# Fitting a minibinder to a DUF86 domain-containing protein

How can a small helical protein cover exposed hydrophobic side chains while also satisfying the acidic, basic and polar groups around them? That is the problem posed by this site on a DUF86 domain-containing protein from Caulobacterales. All structures and binding effects described here are computed predictions, not measurements.

Target sequence: MRCMPSDVPPTQKEMLAWLAIEDNAQLALSFVVGMTLEQFSGDRRTFYAVTRCLEIISEAARRLRGVQQDQHPHLEWRQIEDAGNVFRHVYQSVAESRVWMTVHQRIPEMLAAAQTALADTPPRTHQPK

Starting 63-residue minibinder: QVTKEDAQRVKDANRELQKESGKPDEMIEEVTRFYIKKGHPIKVNVFVESVKEETELLRAKKQ

Structure prediction before any mutation:
Amino acid sequence: MRCMPSDVPPTQKEMLAWLAIEDNAQLALSFVVGMTLEQFSGDRRTFYAVTRCLEIISEAARRLRGVQQDQHPHLEWRQIEDAGNVFRHVYQSVAESRVWMTVHQRIPEMLAAAQTALADTPPRTHQPK
Amino acid sequence: QVTKEDAQRVKDANRELQKESGKPDEMIEEVTRFYIKKGHPIKVNVFVESVKEETELLRAKKQ
Repeated sequence: MRCMPSDVPPTQKEMLAWLAIEDNAQLALSFVVGMTLEQFSGDRRTFYAVTRCLEIISEAARRLRGVQQDQHPHLEWRQIEDAGNVFRHVYQSVAESRVWMTVHQRIPEMLAAAQTALADTPPRTHQPK
Repeated sequence: QVTKEDAQRVKDANRELQKESGKPDEMIEEVTRFYIKKGHPIKVNVFVESVKEETELLRAKKQ
């Protein structure tokens, strides 16, 4: 069940976090489009690009702790916040498989959540300075 | 040298994670094939333990 229409809008800092999630989720998905896990594991450049996207998403998710996260209770926020810590895996192939799983398990729903949060925000929150 | 038992352990660990997180089934089969083809038993153990740890964290959160 989704949150009520009266959800609290993001602050400016939270808006920037949602924008970072949207941008980096789109990038991560675009980087792996059409790839099998085997192809991904053979592409170190793509692996590093995706892991950097996950690092940015994880940090942005931590900046959304509180009301913003609470308005999206269906998301597994603990997993998202930890997704960027991919290099603690001892073996590269384990890291590759876990990163690939994260992109497919979490990133589409994170993108949808960011799009929702950004769509609910009045245009004036993006005022040029 | 990944055995059938090792492959089943990968599949089972991913299914348990999927139950807690609600993710697409096709990923389980592809990850399982990856470990059958290119994995070593030690890497299977490390992978399975990392997935089980995540599953346990999700279960604890739902308490």

Each candidate is made from, and compared with, the template, meaning the best design so far. Target residues are always marked as such, and all others belong to the binder.

## Candidate 1

Q: M27, in helix 2, rests against target W100 and H104, and K43, in helix 3, against target Y91. Does M27Y/K43A reduce predicted affinity?

A: Yes, predicted affinity decreases sharply, and no reliable binding arrangement emerges. Tyrosine may fit poorly where flexible methionine sat, but the two edits cannot be separated here.

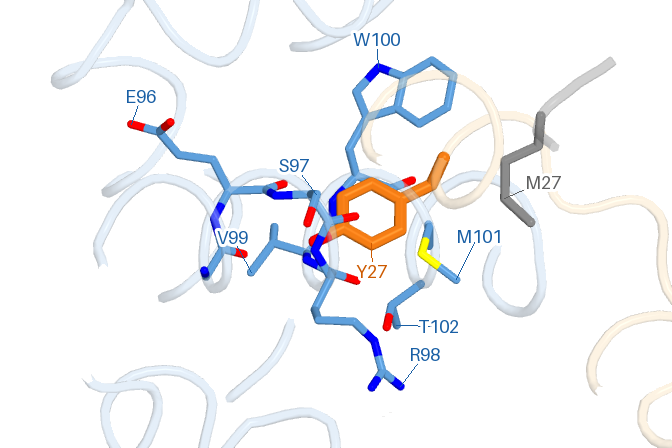
M27Y, overlaid on the template's pose near target W100 and M101, with the old side chain gray, the new one orange and target residues blue. Dashes in these pictures mark polar contacts in a single prediction; the discussion ignores those that don't recur across predictions.

## Candidate 2

Q: E20, in helix 1, grazes target E76. In helix 2, M27 contacts target W100 and H104, E30 hydrogen-bonds to the target L37 backbone, and Y35 to target S97. Assume E20R/M27A/E30H/Y35H were introduced. Is binding predicted to drop?

A: Yes, it is predicted to drop steeply, leaving the binder's placement uncertain. Losing packing and polar contacts together may loosen helix 2.

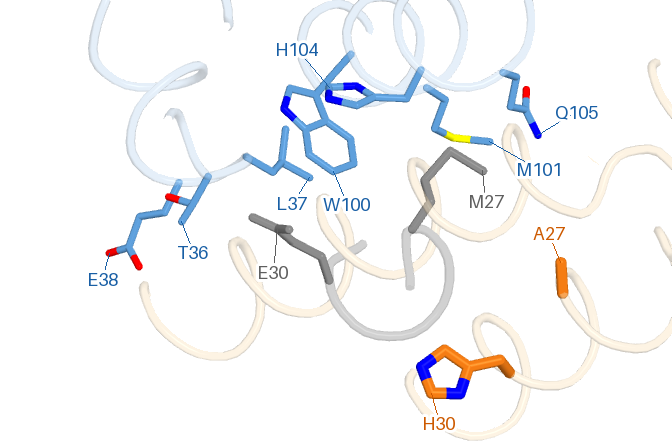
E30H and M27A, overlaid on the template's pose near target L37, W100 and H104.

## Candidate 3

Q: E30 bonds to the target L37 backbone, and K38 pairs with target E38. In helix 3, F47 sits among target V94, S97, R98 and M101, and S50 hydrogen-bonds to target R98. Is modelled binding diminished in the E30L/K38H/F47N/S50A variant?

A: Yes, it is greatly diminished in the model, with no dependable pose. Trading a broad aromatic ring for small, polar asparagine is one plausible cause.

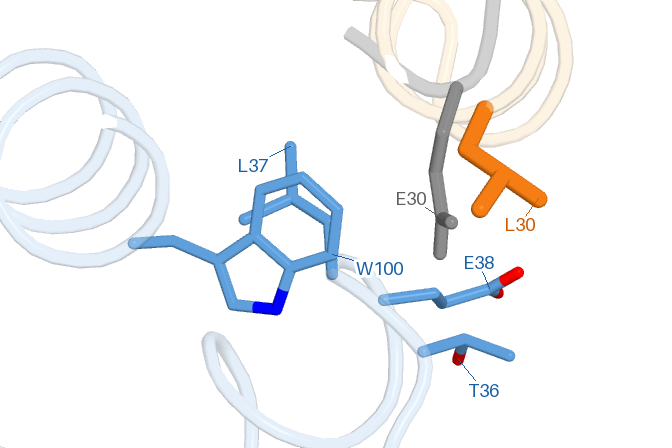
E30L, superimposed on the template's pose beside target T36, L37 and W100.

## Candidate 4

Q: Loop residue K23 forms a salt bridge with target E109, while E30 lies against target T36 and L37. Is K23M/E30M worth making?

A: Probably not; binding is predicted to fall, and the new contacts are uncertain. Methionine cannot reproduce glutamate's hydrogen bond to the target backbone, which may contribute.

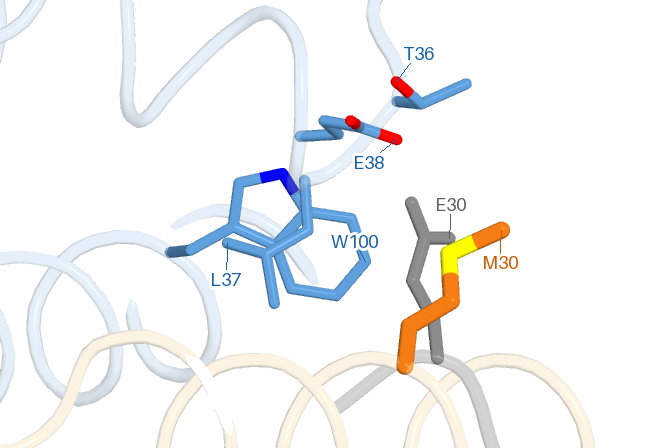
E30M beside target T36, L37, E38 and W100.

## Candidate 5

Q: L57, in helix 3, has no consistent contact with the target. Does L57E reduce predicted affinity?

A: Yes, predicted affinity decreases greatly, and the binder cannot be placed reliably. The contacts do not explain this result.

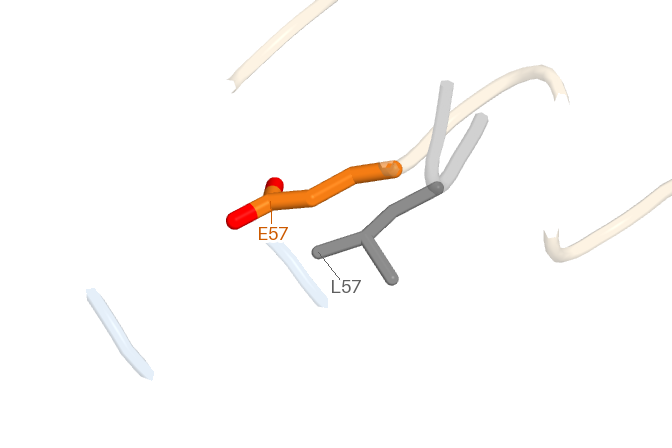
L57E, with no target residue near enough to draw.

## Candidate 6

Q: Along helix 3, K43 touches target Y91, F47 covers target V94 and M101, E54 pairs with target R98, and L58 meets target E76 and Q79. With K43E/F47I/E54K/L58M, is binding predicted to drop?

A: Yes, a large drop is predicted, without a well-defined complex. Lysine facing target R98 could turn attraction into repulsion, and isoleucine may not fill the ring's space.

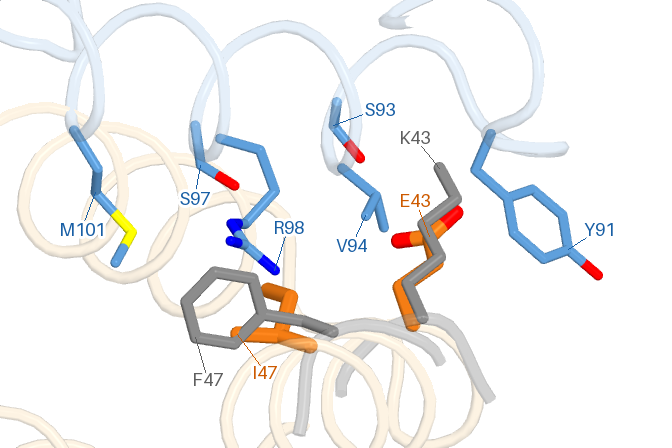
F47I and K43E, overlaid on the template's pose near target Y91, V94 and M101.

## Candidate 7

Q: L17, in helix 1, brushes target Q79 and M101, and K23 pairs with target E109. F34, in helix 2, nestles against target L37, S41 and S93, while K62 has no regular partner. Is modelled binding diminished in L17V/K23I/F34L/K62N?

A: Yes, modelled binding is severely diminished, and the geometry is unresolved. Leucine may cover less surface than F34, although any of the edits could contribute.

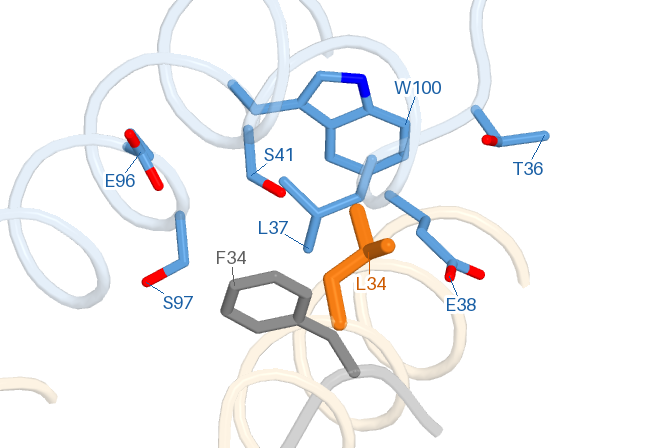
F34L, superimposed on the template's pose near target L37, E38 and S41.

## Candidate 8

Q: F34 contacts target L37, S41 and S93, and E54 pairs with target R98. E20 and K61 only skim the region around target E76. Is E20N/F34Y/E54L/K61R worthwhile?

A: Probably not; binding is predicted to fall sharply, with no trustworthy pose. The missing charge at 54 or an awkward hydroxyl at 34 might be responsible.

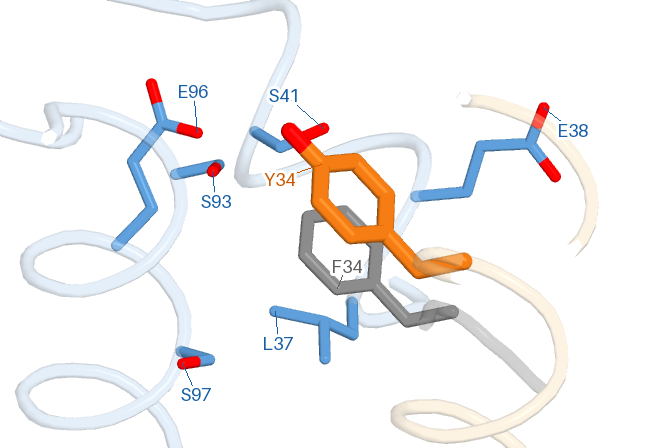
F34Y, overlaid on the template's pose near target L37, S41 and S93.

## Candidate 9

Q: K23 pairs with target E109, and Y35 hydrogen-bonds to target S97. Neither loop residue H40 nor L57 steadily touches the target. Does K23M/Y35L/H40N/L57E reduce predicted affinity?

A: No, predicted affinity increases greatly, and all four edits enter the template. M23 lies against target M101 and Q105, L35 grazes target S93 and S97, and N40 has no steady partner. E57 hydrogen-bonds to target Q79, despite the like charge of nearby target D82. E54 gives up its hydrogen bond to target Q79 and gains a salt bridge with target R106.

Nonpolar packing and rearranged polar contacts may share the credit. Since L57E alone and K23M with E30M both fare poorly, their effects appear to depend on context.

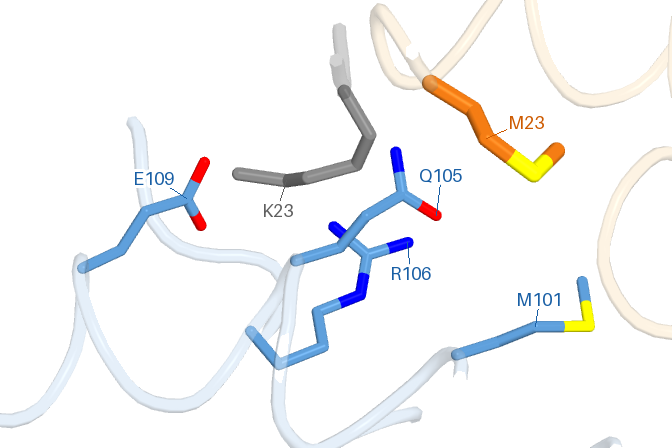
K23M beside target M101, Q105, R106 and E109.

## Candidate 10

Q: N14, in helix 1, only just reaches target M101. Assume N14L were introduced. Is binding predicted to drop?

A: No, it is predicted to rise, and N14L joins the template. L14 settles against target M101 as M23 and V31 lose contact with it, and E30 gains a hydrogen bond to target W100. Leucine probably suits the greasy methionine better than a polar amide does.

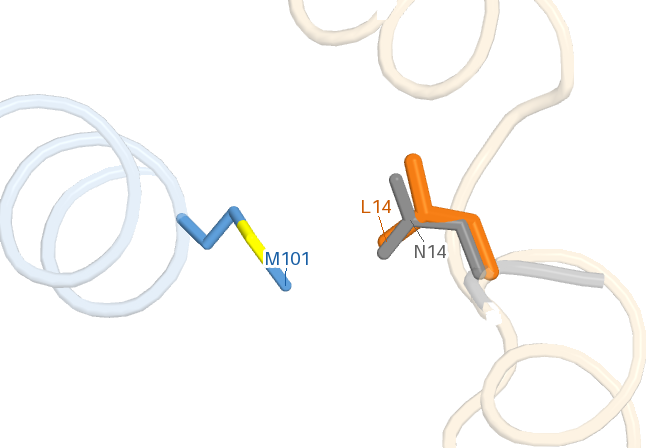
N14L next to target M101.

## Candidate 11

Q: E30 now hydrogen-bonds to both target W100 and the target L37 backbone. Is modelled binding diminished in the E30L variant?

A: Yes, modelled binding is greatly diminished. L30 still touches target L37, but both hydrogen bonds vanish and neighboring packing shifts. This lone edit suggests that the position needs a hydrogen-bond acceptor, which a hydrocarbon side chain cannot supply.

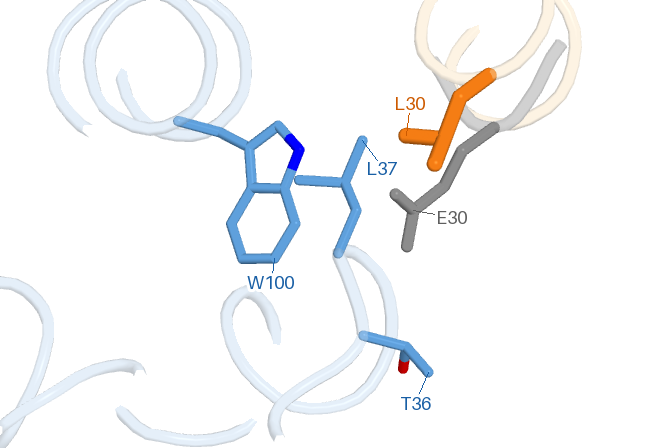
E30L beside target T36, L37 and W100.

## Candidate 12

Q: E30 hydrogen-bonds to target L37 and W100, and E57 to target Q79. Is E30Y/E57Q worth making?

A: Probably not; a steep fall in binding is predicted, with no settled placement. Glutamine could in principle keep its hydrogen bond, so the bulky tyrosine is the likelier cause.

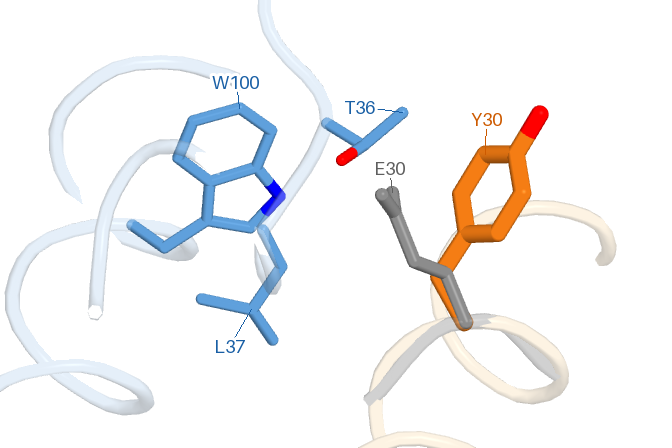
E30Y, overlaid on the template's pose near target T36, L37 and W100.

## Candidate 13

Q: L17 lightly touches target M101, while F34 lies against target L37, E38, S41 and S93. Does L17Y/F34L reduce predicted affinity?

A: Yes, predicted affinity decreases sharply, and the interface is uncertain. The similar result for candidate 7 hints that the flat ring at 34 matters, though both candidates also alter L17.

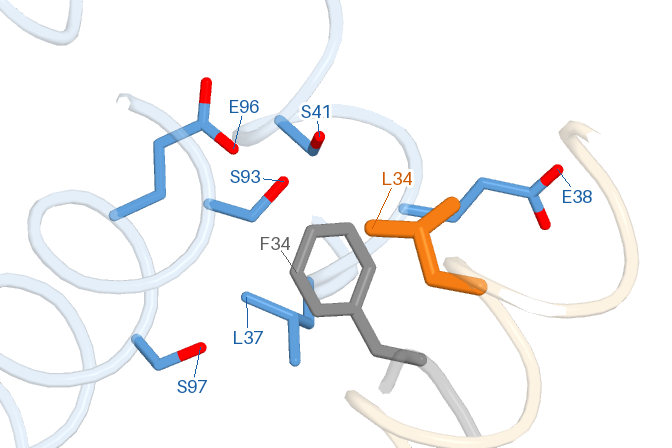
F34L among target L37, E38, S41 and S93.

## Candidate 14

Q: E30 bonds to target L37 and W100, and V31 leans on target L37. S50 skims target R98, and K61 target R78 and Q79. With E30V/V31W/S50A/K61Q, is binding predicted to drop?

A: Yes, it is predicted to drop heavily, without a dependable pose. Valine cannot make glutamate's hydrogen bonds, and tryptophan may crowd the adjacent position.

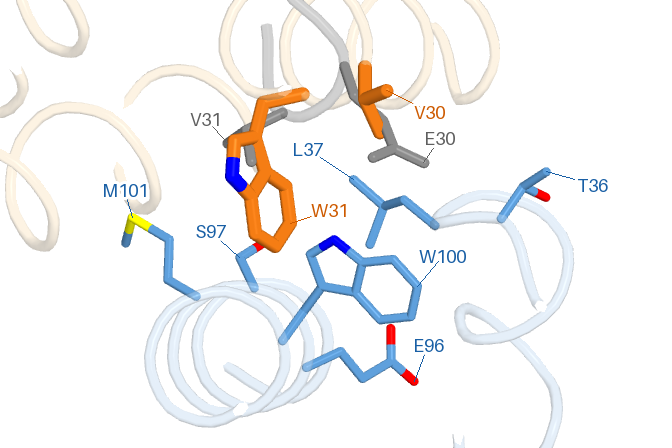
V31W and E30V near target L37, W100 and M101.

## Candidate 15

Q: M23 meets target Q105, F34 covers the patch around target L37, K43 touches target Y91, and V51, in helix 3, grazes target R98. Is modelled binding diminished in M23L/F34I/K43V/V51W?

A: Yes, it is much diminished in the model, which finds no clear arrangement. All the new side chains are hydrophobic, suggesting that greasiness cannot substitute for matching shape.

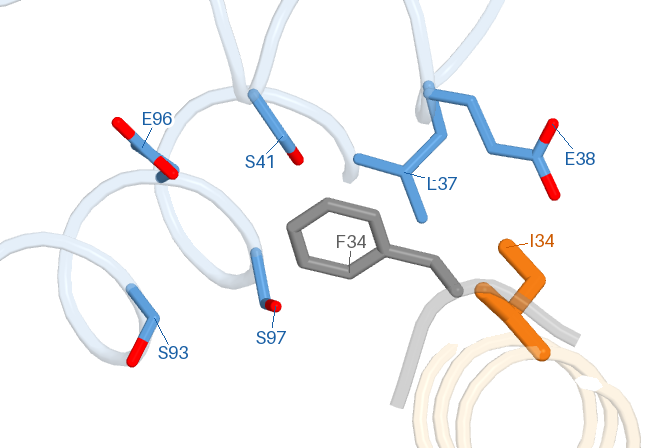
F34I beside target L37, E38, S41 and S93.

## Candidate 16

Q: L14 rests on target M101, and K37, in helix 2, forms a salt bridge with target E38. Is L14S/K37E worthwhile?

A: Probably not; binding is predicted to fall greatly, and the new contacts cannot be assigned. Serine likely forfeits hydrophobic packing, while E37 would face a like charge.

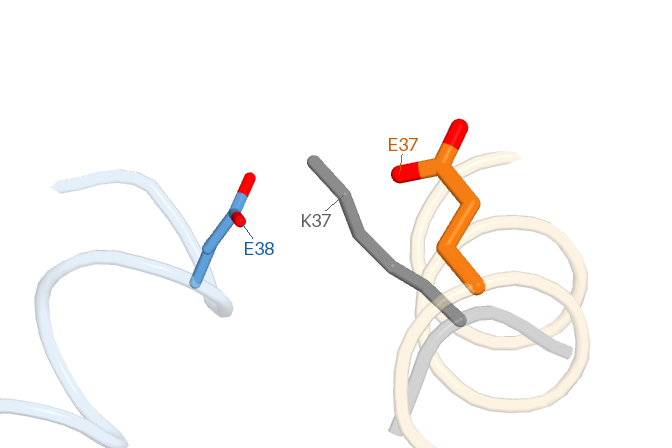
K37E, superimposed on the template's pose beside target E38.

## Candidate 17

Q: M27 now contacts target M101, H104 and Q105, and K43 lies against target Y91. Does M27L/K43A reduce predicted affinity?

A: No, predicted affinity increases, and both edits enter the template. L27 only brushes target W100, M101, H104 and Q105, while A43 keeps the contact with target Y91. Elsewhere, S21 hydrogen-bonds to target Q105, M23 regains target M101, and F34 reaches target E96.

Shorter side chains may let their neighbors settle closer, though neither edit is isolated. In hindsight, tyrosine looks the likelier problem in candidate 1, albeit on a different template.

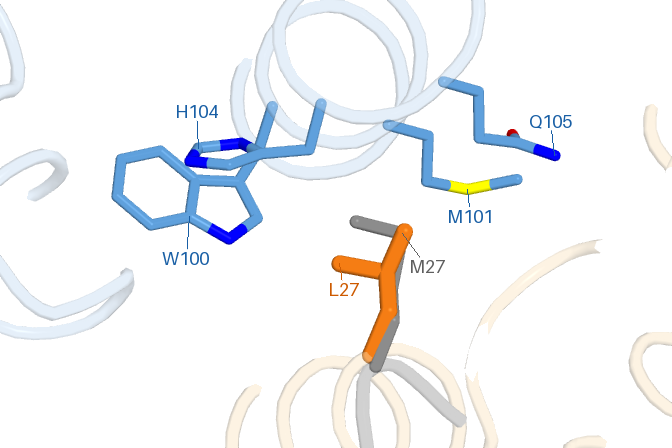
M27L near target W100, M101, H104 and Q105.

## Candidate 18

Q: E30 hydrogen-bonds to target L37 and W100, and S50 to target R98. K37 pairs with target E38, and E54 with target R98 and R106. Assume E30Q/K37E/S50N/E54K were introduced. Is binding predicted to drop?

A: Yes, it is predicted to drop steeply, leaving no reliable pose. The charge reversals at 37 and 54 probably replace salt bridges with repulsion.

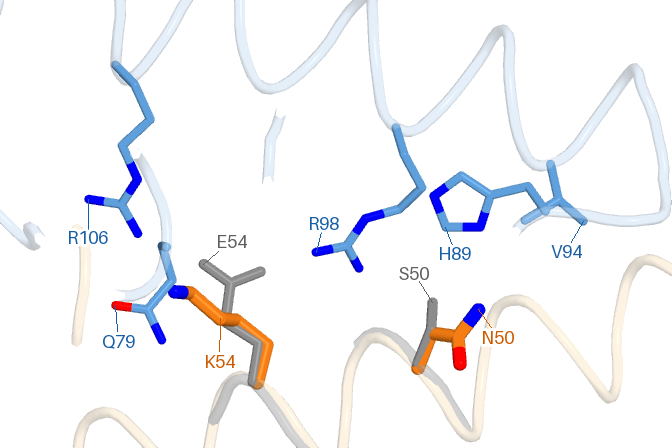
E54K and S50N, overlaid on the template's pose near target Q79, R98 and R106.

## Candidate 19

Q: A43 touches target Y91, and L58 rests against target E76 and Q79. Is modelled binding diminished in A43M/L58N?

A: Yes, modelled binding is diminished. M43 spreads across target Y91, S93 and V94, but N58 retains only target E76. L35 loses target S93, F34 loses target E96, and K38 loses a hydrogen bond to target S41. Methionine may nudge helix 2 aside, or the reduced packing at 58 may outweigh any gain.

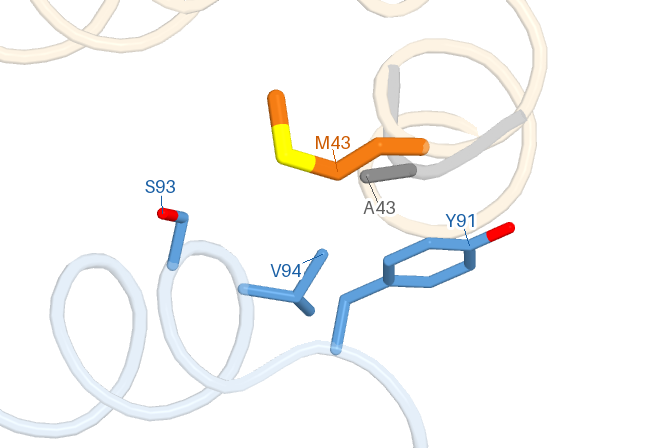
A43M beside target Y91, S93 and V94.

## What the predictions favor

Candidate 17 is the best design overall, with far stronger predicted binding than the start and a confidently modelled interface. It carries N14L/K23M/M27L/Y35L/H40N/K43A/L57E.

Final sequence: QVTKEDAQRVKDALRELQKESGMPDELIEEVTRFLIKKGNPIAVNVFVESVKEETEELRAKKQ

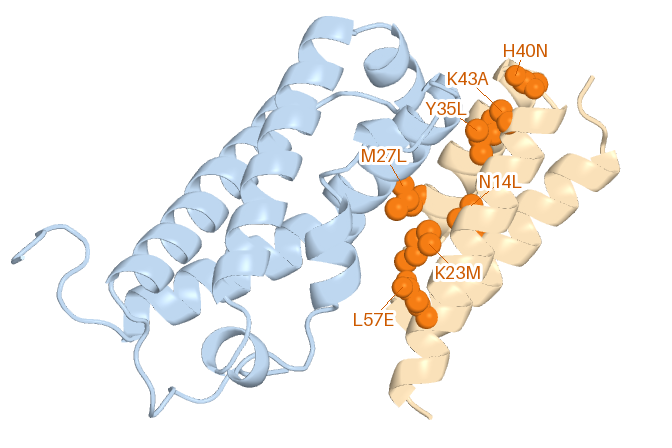
The whole final complex, with the target pale blue, the binder pale orange and side chains that differ from the start as orange spheres.

The predictions favor hydrophobic cover for target M101, supplied by L14, M23 and F47, and for target Y91, supplied by I42, A43 and V46. They also favor keeping phenylalanine at 34 against target L37 and its neighbors, with modest nonpolar side chains at 27, 31 and 35.

Around this packing, they favor matched polar groups: glutamate at 30 to accept hydrogen bonds from target W100 and the target L37 backbone, lysine at 37 opposite target E38, and glutamate at 54 opposite target R98 and R106. Glutamate at 57 can engage target Q79, but is favored only alongside other edits.

Single edits directly support leucine at 14 and glutamate at 30, while the other preferences are inferred from contacts and combined edits. On that evidence, the changes to avoid are replacing E30, reversing the charge at 37 or 54, reshaping F34 or F47, and placing large aromatic side chains at 27, 31 or 51.